Mutating a minibinder against a Leptospira twin-arginine translocation pathway signal protein

The target is the twin-arginine translocation pathway signal protein from Leptospira, or possibly one domain of it.

Target sequence: MSDPNFSRKKFIQKAVAVGILTSSASVLRSCSNAPAGVKERGLQFSNFSEVNTELEKILNSKTIVPYGEWSPSQILLHCAQSIYYSIKGYPENKSEVFQNTLGKIAFWNFSRKGKMSHDLNAPIPGADILQSGVSLSDSILELKKAISAFSNYTGEFAPHFAYGKLTKQEYELAHAMHIANHLDYINLG

Starting minibinder, 87 residues: NLQKEVLEAFDEFMELIDRLKRRIDNGDGDEEDLLRLRREVMDWFRDKLDELEDDSEEQEERREVFSEIKEILMDIVEELMEEVEER

Predicted complex (target, then binder):
Amino acid sequence: MSDPNFSRKKFIQKAVAVGILTSSASVLRSCSNAPAGVKERGLQFSNFSEVNTELEKILNSKTIVPYGEWSPSQILLHCAQSIYYSIKGYPENKSEVFQNTLGKIAFWNFSRKGKMSHDLNAPIPGADILQSGVSLSDSILELKKAISAFSNYTGEFAPHFAYGKLTKQEYELAHAMHIANHLDYINLG
Amino acid sequence: NLQKEVLEAFDEFMELIDRLKRRIDNGDGDEEDLLRLRREVMDWFRDKLDELEDDSEEQEERREVFSEIKEILMDIVEELMEEVEER
């Protein structure tokens, strides 16, 4: 097995050298996760049933105002990516030490609150590029497909890239809070 | 090691936070108790920074980890302070 402490030290050294400590902090919490001039809707999801209800509201909405750099469709595809990676494995993982310390503590804290606070513009480390030009309805279908794949999956889930090993119930909570965090800042008409 | 240090410190502070929350729920705790707990978190963090011997990259990793844990603990204490103010 490679030396996870060595890999983590190199990552932290690069982040410090360029003055970017926020990438580690953005996985655990974000002090600036609220977009300027955008009021949160107060969403809190703990399961995929609540997510599916919100996806129907989005599908039936006439006006969708995104935040940040991603389109509404890309936001939904990003959420789907996270779910698929929980099954097939995340492309880049934080070190075992990170997962067993900061990751565990962060997940515990979010679970206690019932909501996440993440950098809403941060891609999953090493993830495929989010496809542009996908219709809103197709991106909703893709997220619903990811949710169904998760719900039907009976194998061992891959460790979350930041939080490490999670039970299926904990993973559903993680995904639901992640989706709620992104959707909380998307305004519907 | 760093993992053991972090987990032990976090557990100790969470025990203090849990005891104070129970006191507040029973009417025995107040804002001054929370301000003292906040100071204890900051004192712990300062002591950990003072233990670092130099500015080496190895010591910078420890500094970052302690800083992140301090921020999480401070966020939890502030949340509890908001609960007291809403009473």

Every structure and every effect on binding described here is a computational prediction, not a measurement.

Round 1 mutates Val6 to His in the binder's first helix, where the valine only grazes target Thr101 and Ile105. The variant shows poorer predicted binding, so the starting sequence remains the working design. No reliable placement on the target emerges. A larger, more polar ring may be hard to accommodate beside Ile105.

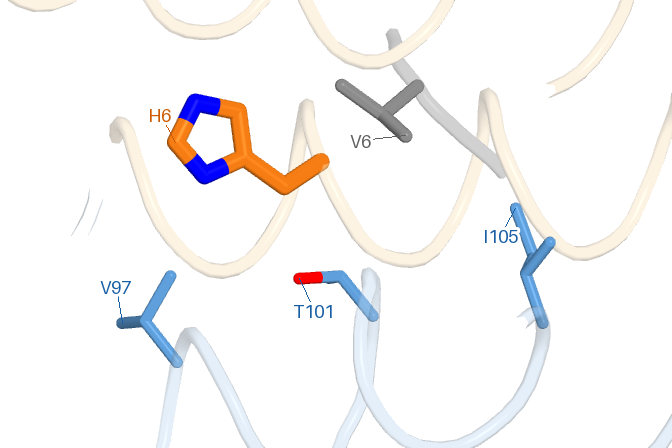
Binder Val6 to His near target Val97, Thr101 and Ile105, with the old side chain in gray, the new one in orange and target residues in blue. In every panel, a dashed line is a polar contact in that particular model; only those that persist from model to model count as bonds in the text.

Round 2 mutates Glu79 to Tyr in the binder's third helix, where the glutamate forms a salt bridge with target Arg112. Assessed against the target, the variant is predicted to bind less strongly than the working design. Its position is uncertain, but a neutral tyrosine cannot keep the charge pair, which probably accounts for the loss.

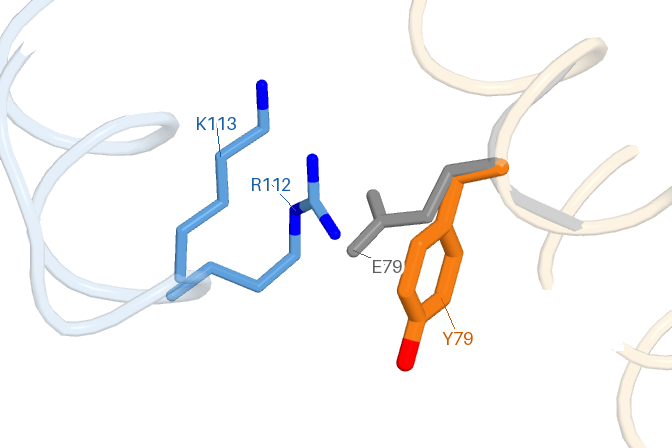
Binder Glu79 to Tyr, overlaid beside target Arg112 and Lys113.

Round 3 changes binder Ile72 to Val. The isoleucine, in the third helix, rests against target Ile105. The modelled interaction suffers, and the variant has no dependable bound arrangement. Valine keeps the branched, hydrophobic character but is a carbon shorter, which suggests that reach matters here.

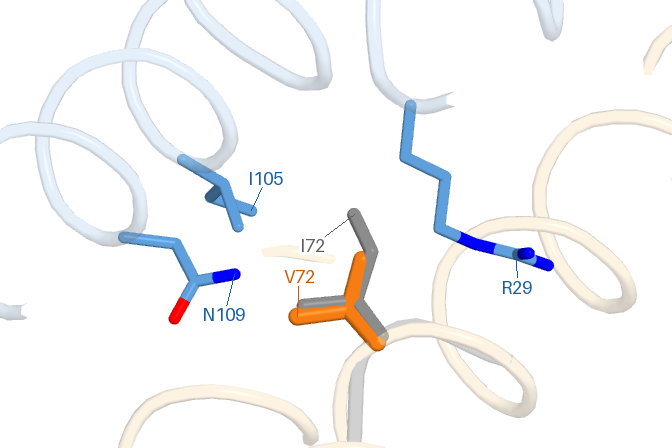
Binder Ile72 to Val, overlaid near target Arg29, Ile105 and Asn109.

Round 4 changes binder Val65 to Glu, at a third-helix position in light contact with target Leu102. The takeaway is that predicted binding deteriorates. The new contacts cannot be assigned with confidence. A likely cost is bringing a carboxylate, which prefers water, up against a leucine.

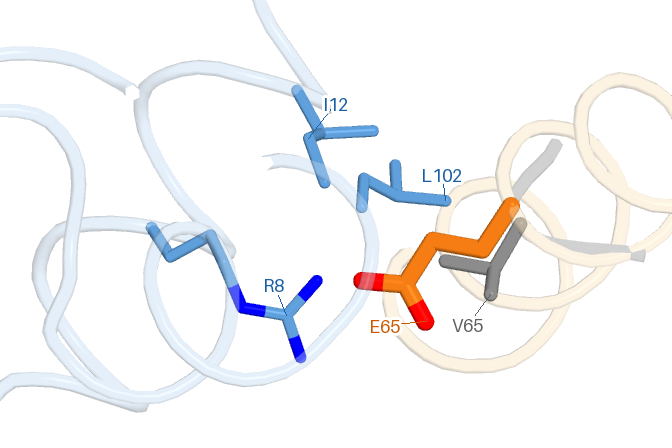
Binder Val65 to Glu, overlaid near target Arg8, Ile12 and Leu102.

Round 5 combines Ile76 to Thr and Glu79 to Gln in the binder's third helix. Ile76 lies against target Trp108, and Glu79 pairs with target Arg112. Relative to the working design, the effect is to reduce computed binding, and no trustworthy complex results. One mutation gives up hydrophobic surface and the other a charge, so either or both could be responsible.

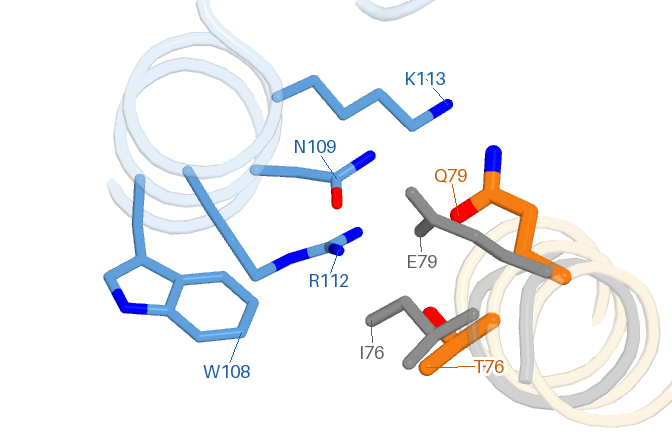
Binder Ile76 to Thr and Glu79 to Gln, overlaid near target Trp108, Asn109, Arg112 and Lys113.

Round 6 mutates binder Glu79 to Ala, again replacing the partner of target Arg112. Placed in the working design, alanine shifts predicted binding unfavorably. The docking is again uncertain. Since a small side chain and a bulky tyrosine both lose ground, the missing negative charge is a likelier cause than size.

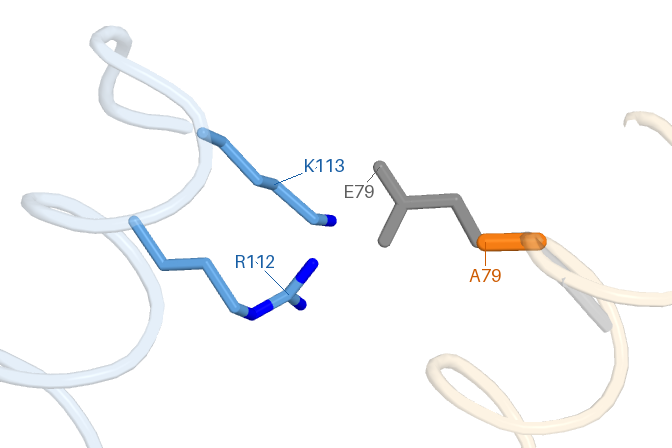
Binder Glu79 to Ala, overlaid beside target Arg112 and Lys113.

Round 7 changes Glu68 to Asp in the binder's third helix, where the glutamate leans on target Leu102. The variant shows poorer computed binding and cannot be placed reliably. The charge is conserved, so the loss may come from the missing methylene, which gives glutamate more reach and more nonpolar surface.

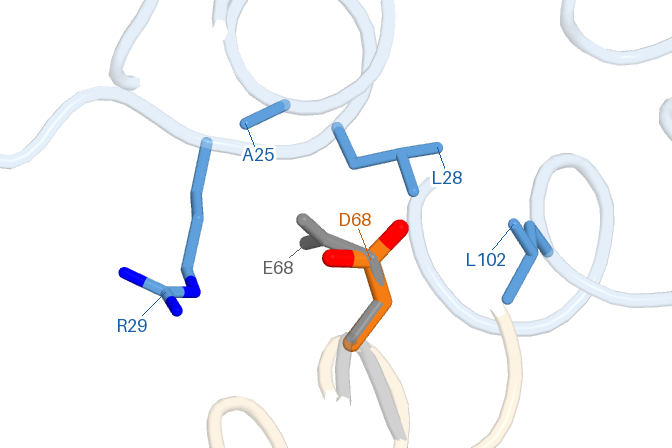
Binder Glu68 to Asp, overlaid near target Ala25, Leu28, Arg29 and Leu102.

Round 8 mutates binder Glu57 to Met, early in the third helix, where the glutamate has no lasting contact with the target. On assessment, the variant is expected to bind far less strongly than the working design. No credible bound position emerges, and the contacts do not explain the drop.

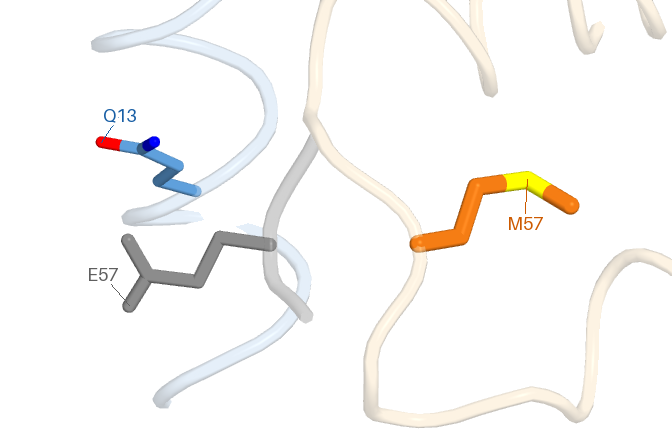
Binder Glu57 to Met, overlaid with target Gln13 in view.

Round 9 pairs Arg46 to Asp in the binder's second helix with Glu60 to Val in its third. Neither original residue touches the target consistently. The predicted interaction benefits greatly, and both mutations enter the working design. The new side chains make no steady target contact either, but the binder shifts: its Gln3 now meets target Val97, its Leu7 reaches target Ile105, and its Glu61 hydrogen-bonds to target Ser95. The effect is probably indirect, perhaps through the binder's charge distribution or helix packing, and neither mutation can be credited alone.

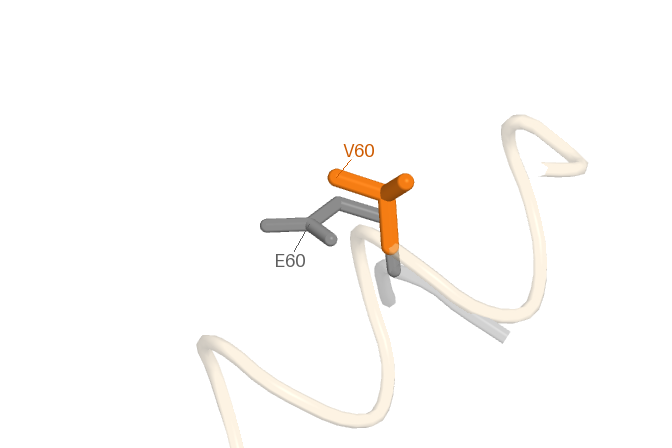
Binder Glu60 to Val in overlay, with no target residue close enough to draw.

Round 10 changes binder Gln3 to Val, near the start of the first helix, where the glutamine contacts target Val97 and Thr101. The upshot is that modelled binding deteriorates. The binder moves, and the valine keeps Thr101 but not Val97. It may simply be too short to cover this stretch of the target helix.

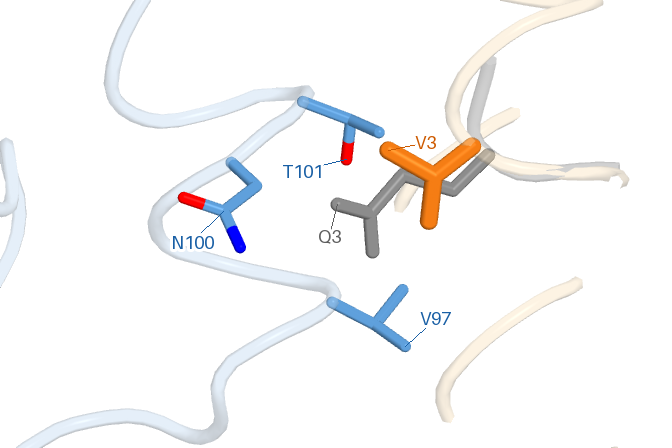
Binder Gln3 to Val, overlaid near target Val97, Asn100 and Thr101.

Round 11 mutates binder Met81 to Leu, late in the third helix and without a persistent target contact. What this does to predicted binding is reduce it sharply. The leucine also stays out of steady contact, although the binder shifts. The contacts offer no explanation; altered packing within the binder is one possibility.

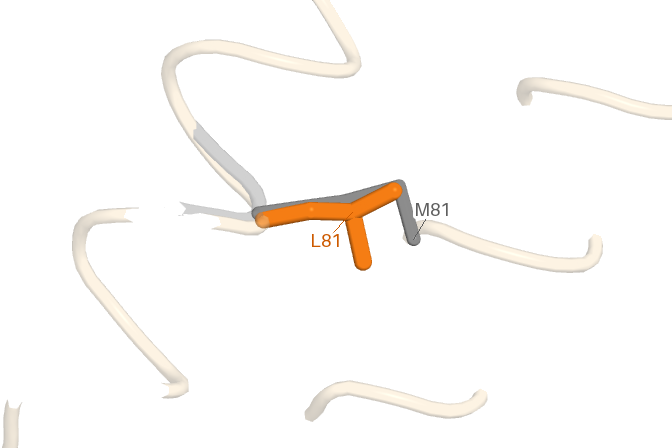
Binder Met81 to Leu in overlay, with no target residue near enough to show.

Round 12 changes Arg23 to Phe in the binder's first helix, where the arginine has no regular partner on the target. In the working design, this mutation shifts computed binding very unfavorably, and the complex becomes uncertain. No lost contact of the arginine accounts for this, though trading a charge for an aromatic ring might disturb the binder itself.

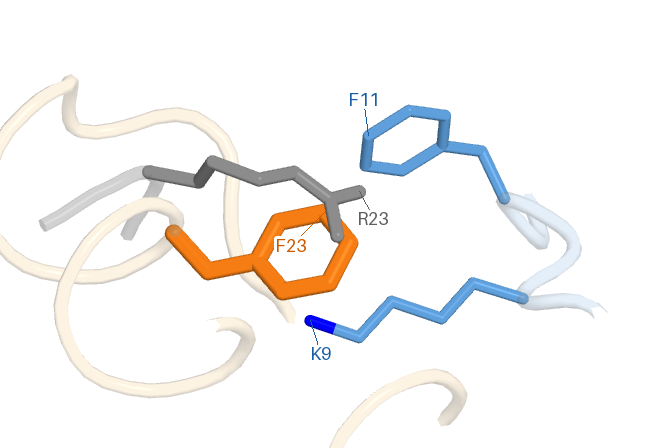
Binder Arg23 to Phe, overlaid with target Lys9 and Phe11 in view.

Round 13 returns to binder Glu68 to Asp. In the current working design, the glutamate forms a salt bridge with target Arg29 as well as lying against target Leu102. The variant shows much poorer predicted binding. The binder docks differently, with the aspartate retaining Leu102 but lacking the salt bridge. As in round 7, the shorter side chain seems unable to stand in for glutamate despite its identical charge.

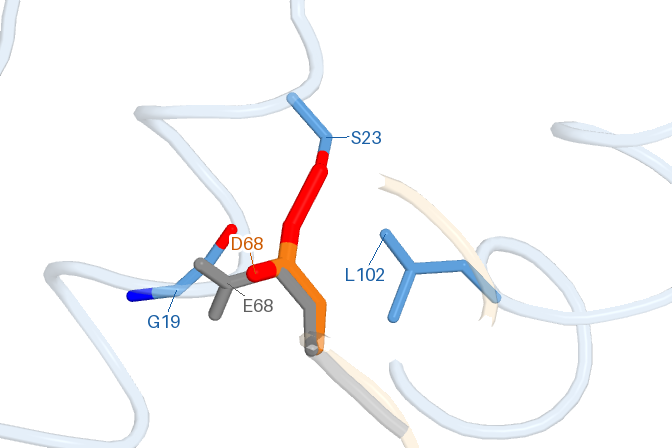
Binder Glu68 to Asp, overlaid near target Gly19, Ser23 and Leu102.

Round 14 combines Leu7 to Glu in the binder's first helix with Asp47 to Leu in its second. Leu7 sits against target Thr101 and Ile105, while Asp47 has no stable target contact. Set against the working design, the variant is predicted to bind less strongly. The binder shifts, its Glu7 keeps only Thr101, and its Leu47 gains no steady partner. Losing hydrophobic contact with Ile105 is a plausible cause, but the two mutations are not tested apart.

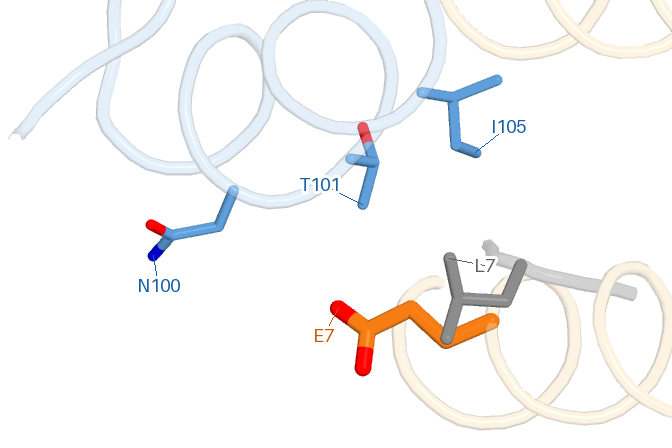
Binder Leu7 to Glu near target Asn100, Thr101 and Ile105.

Round 15 mutates binder Val65 to Ile. The valine by now rests on target Phe98. The modelled interaction benefits, and Ile65 joins the working design. The isoleucine touches both Phe98 and target Leu102. As the binder adjusts, its Leu2, Gln3 and Val6 gain contacts with target Val97, Asn100 and Thr101, respectively. In exchange, binder Gln3 leaves Val97, binder Leu7 leaves target Ile105, and binder Glu68 loses its salt bridge to target Arg29. The extra carbon probably fills a hydrophobic gap, which would also fit the poorer result with glutamate here.

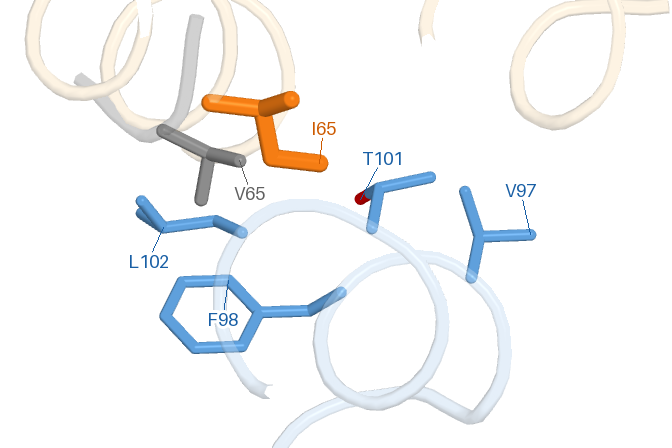
Binder Val65 to Ile, overlaid near target Val97, Phe98, Thr101 and Leu102.

Round 16 revisits binder Glu79 to Tyr, with the glutamate now forming salt bridges to both target Arg112 and Lys113. The takeaway is that predicted binding deteriorates severely. The variant has no well-defined place on the target. Together with the earlier replacements, this points to a need for negative charge opposite these basic residues.

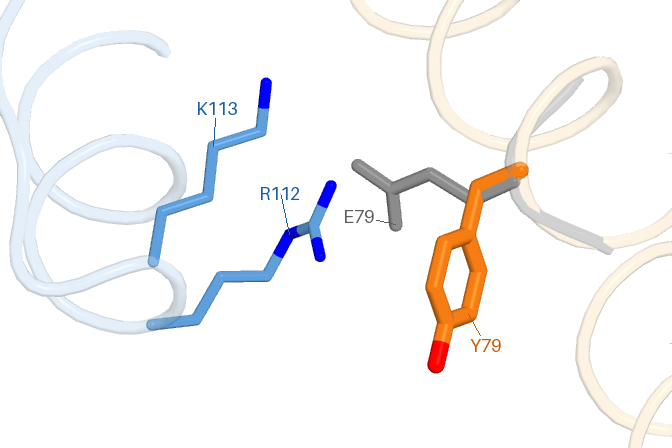
Binder Glu79 to Tyr, overlaid beside target Arg112 and Lys113.

Round 17 changes Glu71 to Lys in the binder's third helix, where the glutamate just brushes target Ser30. This does essentially nothing to computed binding, and the working design keeps Glu71. The binder shifts, and the lysine finds no consistent partner. Tolerance of a charge reversal suggests that this position contributes little to the interface.

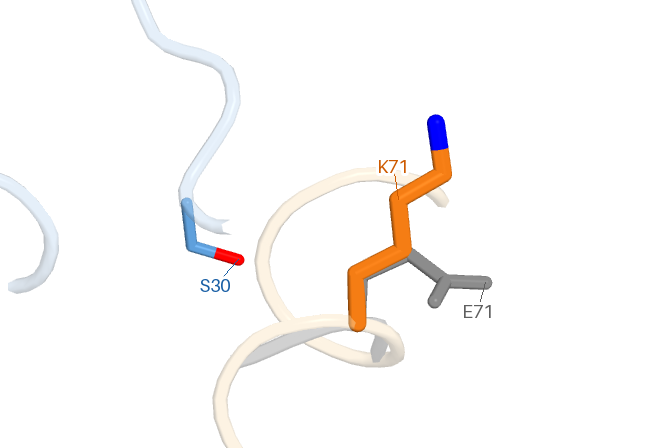
Binder Glu71 to Lys, overlaid near target Ser30.

Round 18 combines Met14 to Phe in the binder's first helix with Ile76 to Phe in its third. Both original residues contact target Trp108, and Ile76 also touches target Arg112. Placed in the working design, the pair shifts predicted binding very unfavorably. The binder adopts a different orientation, in which its Phe14 still meets Trp108 but its Phe76 has no steady contact. The added rings may crowd the space around the tryptophan, although the share of each is unknown.

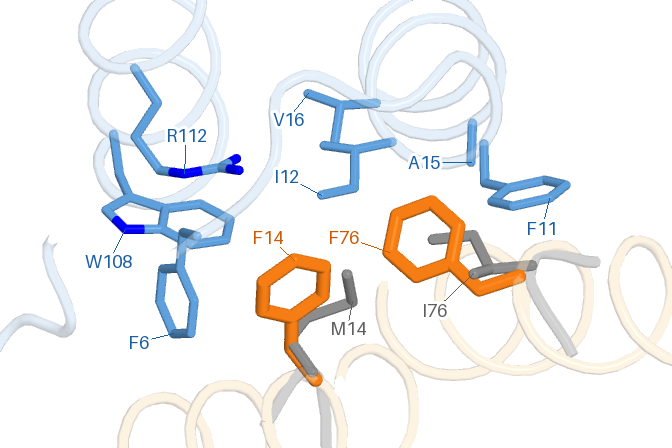
Binder Met14 to Phe and Ile76 to Phe, overlaid among target residues including Phe11, Ile12, Trp108 and Arg112.

The best design overall is the one from round 15, carrying Arg46 to Asp, Glu60 to Val and Val65 to Ile. It is predicted to bind far better than the starting design, and its interface is modelled with confidence.

Final sequence: NLQKEVLEAFDEFMELIDRLKRRIDNGDGDEEDLLRLRREVMDWFDDKLDELEDDSEEQVERREIFSEIKEILMDIVEELMEEVEER

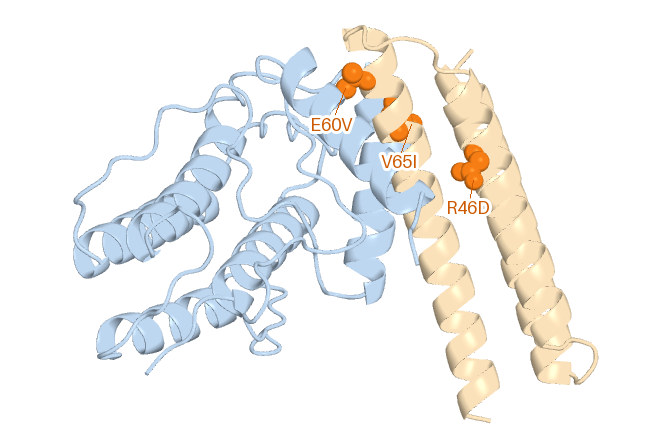
The final complex, with the target in pale blue, the binder in pale orange and the side chains that differ from the start as orange spheres.

The predictions favor a binder whose first and third helices cover the largely hydrophobic helical surface from target Val97 to Trp108. On the binder's first helix, Leu2 meets target Val97, Val6 and Leu7 meet target Thr101, and Phe10 and Met14 lie against target Trp108. On its third, isoleucines carry the interface: Ile65 against target Phe98 and Leu102, Ile69 against Leu102 and Ile105, Ile72 against Ile105, Ala106 and Asn109, and Ile76 against Trp108 and Arg112. Isoleucine is preferred to valine at both 65 and 72.

Around this patch, the predictions favor long polar side chains on the binder: glutamine at 3 to hydrogen-bond with target Asn100, glutamate over aspartate at 68, and glutamate at 79 opposite target Arg112 and Lys113. Binder Glu61 hydrogen-bonds to target Ser95, and binder Glu64 engages target Ser26 and Lys94, though neither is tested by mutation.

The predictions disfavor neutralizing binder position 79, shortening 3, 68 or 72, and placing histidine at 6 or glutamate at 65. Polar residues at 7 and 76 and phenylalanines at 14 and 76 also look unfavorable, but only on the evidence of paired mutations. Away from the interface, they favor Asp46 and Val60 together and the retention of Arg23, Glu57 and Met81, so a binder residue with no target contact is not necessarily free to change.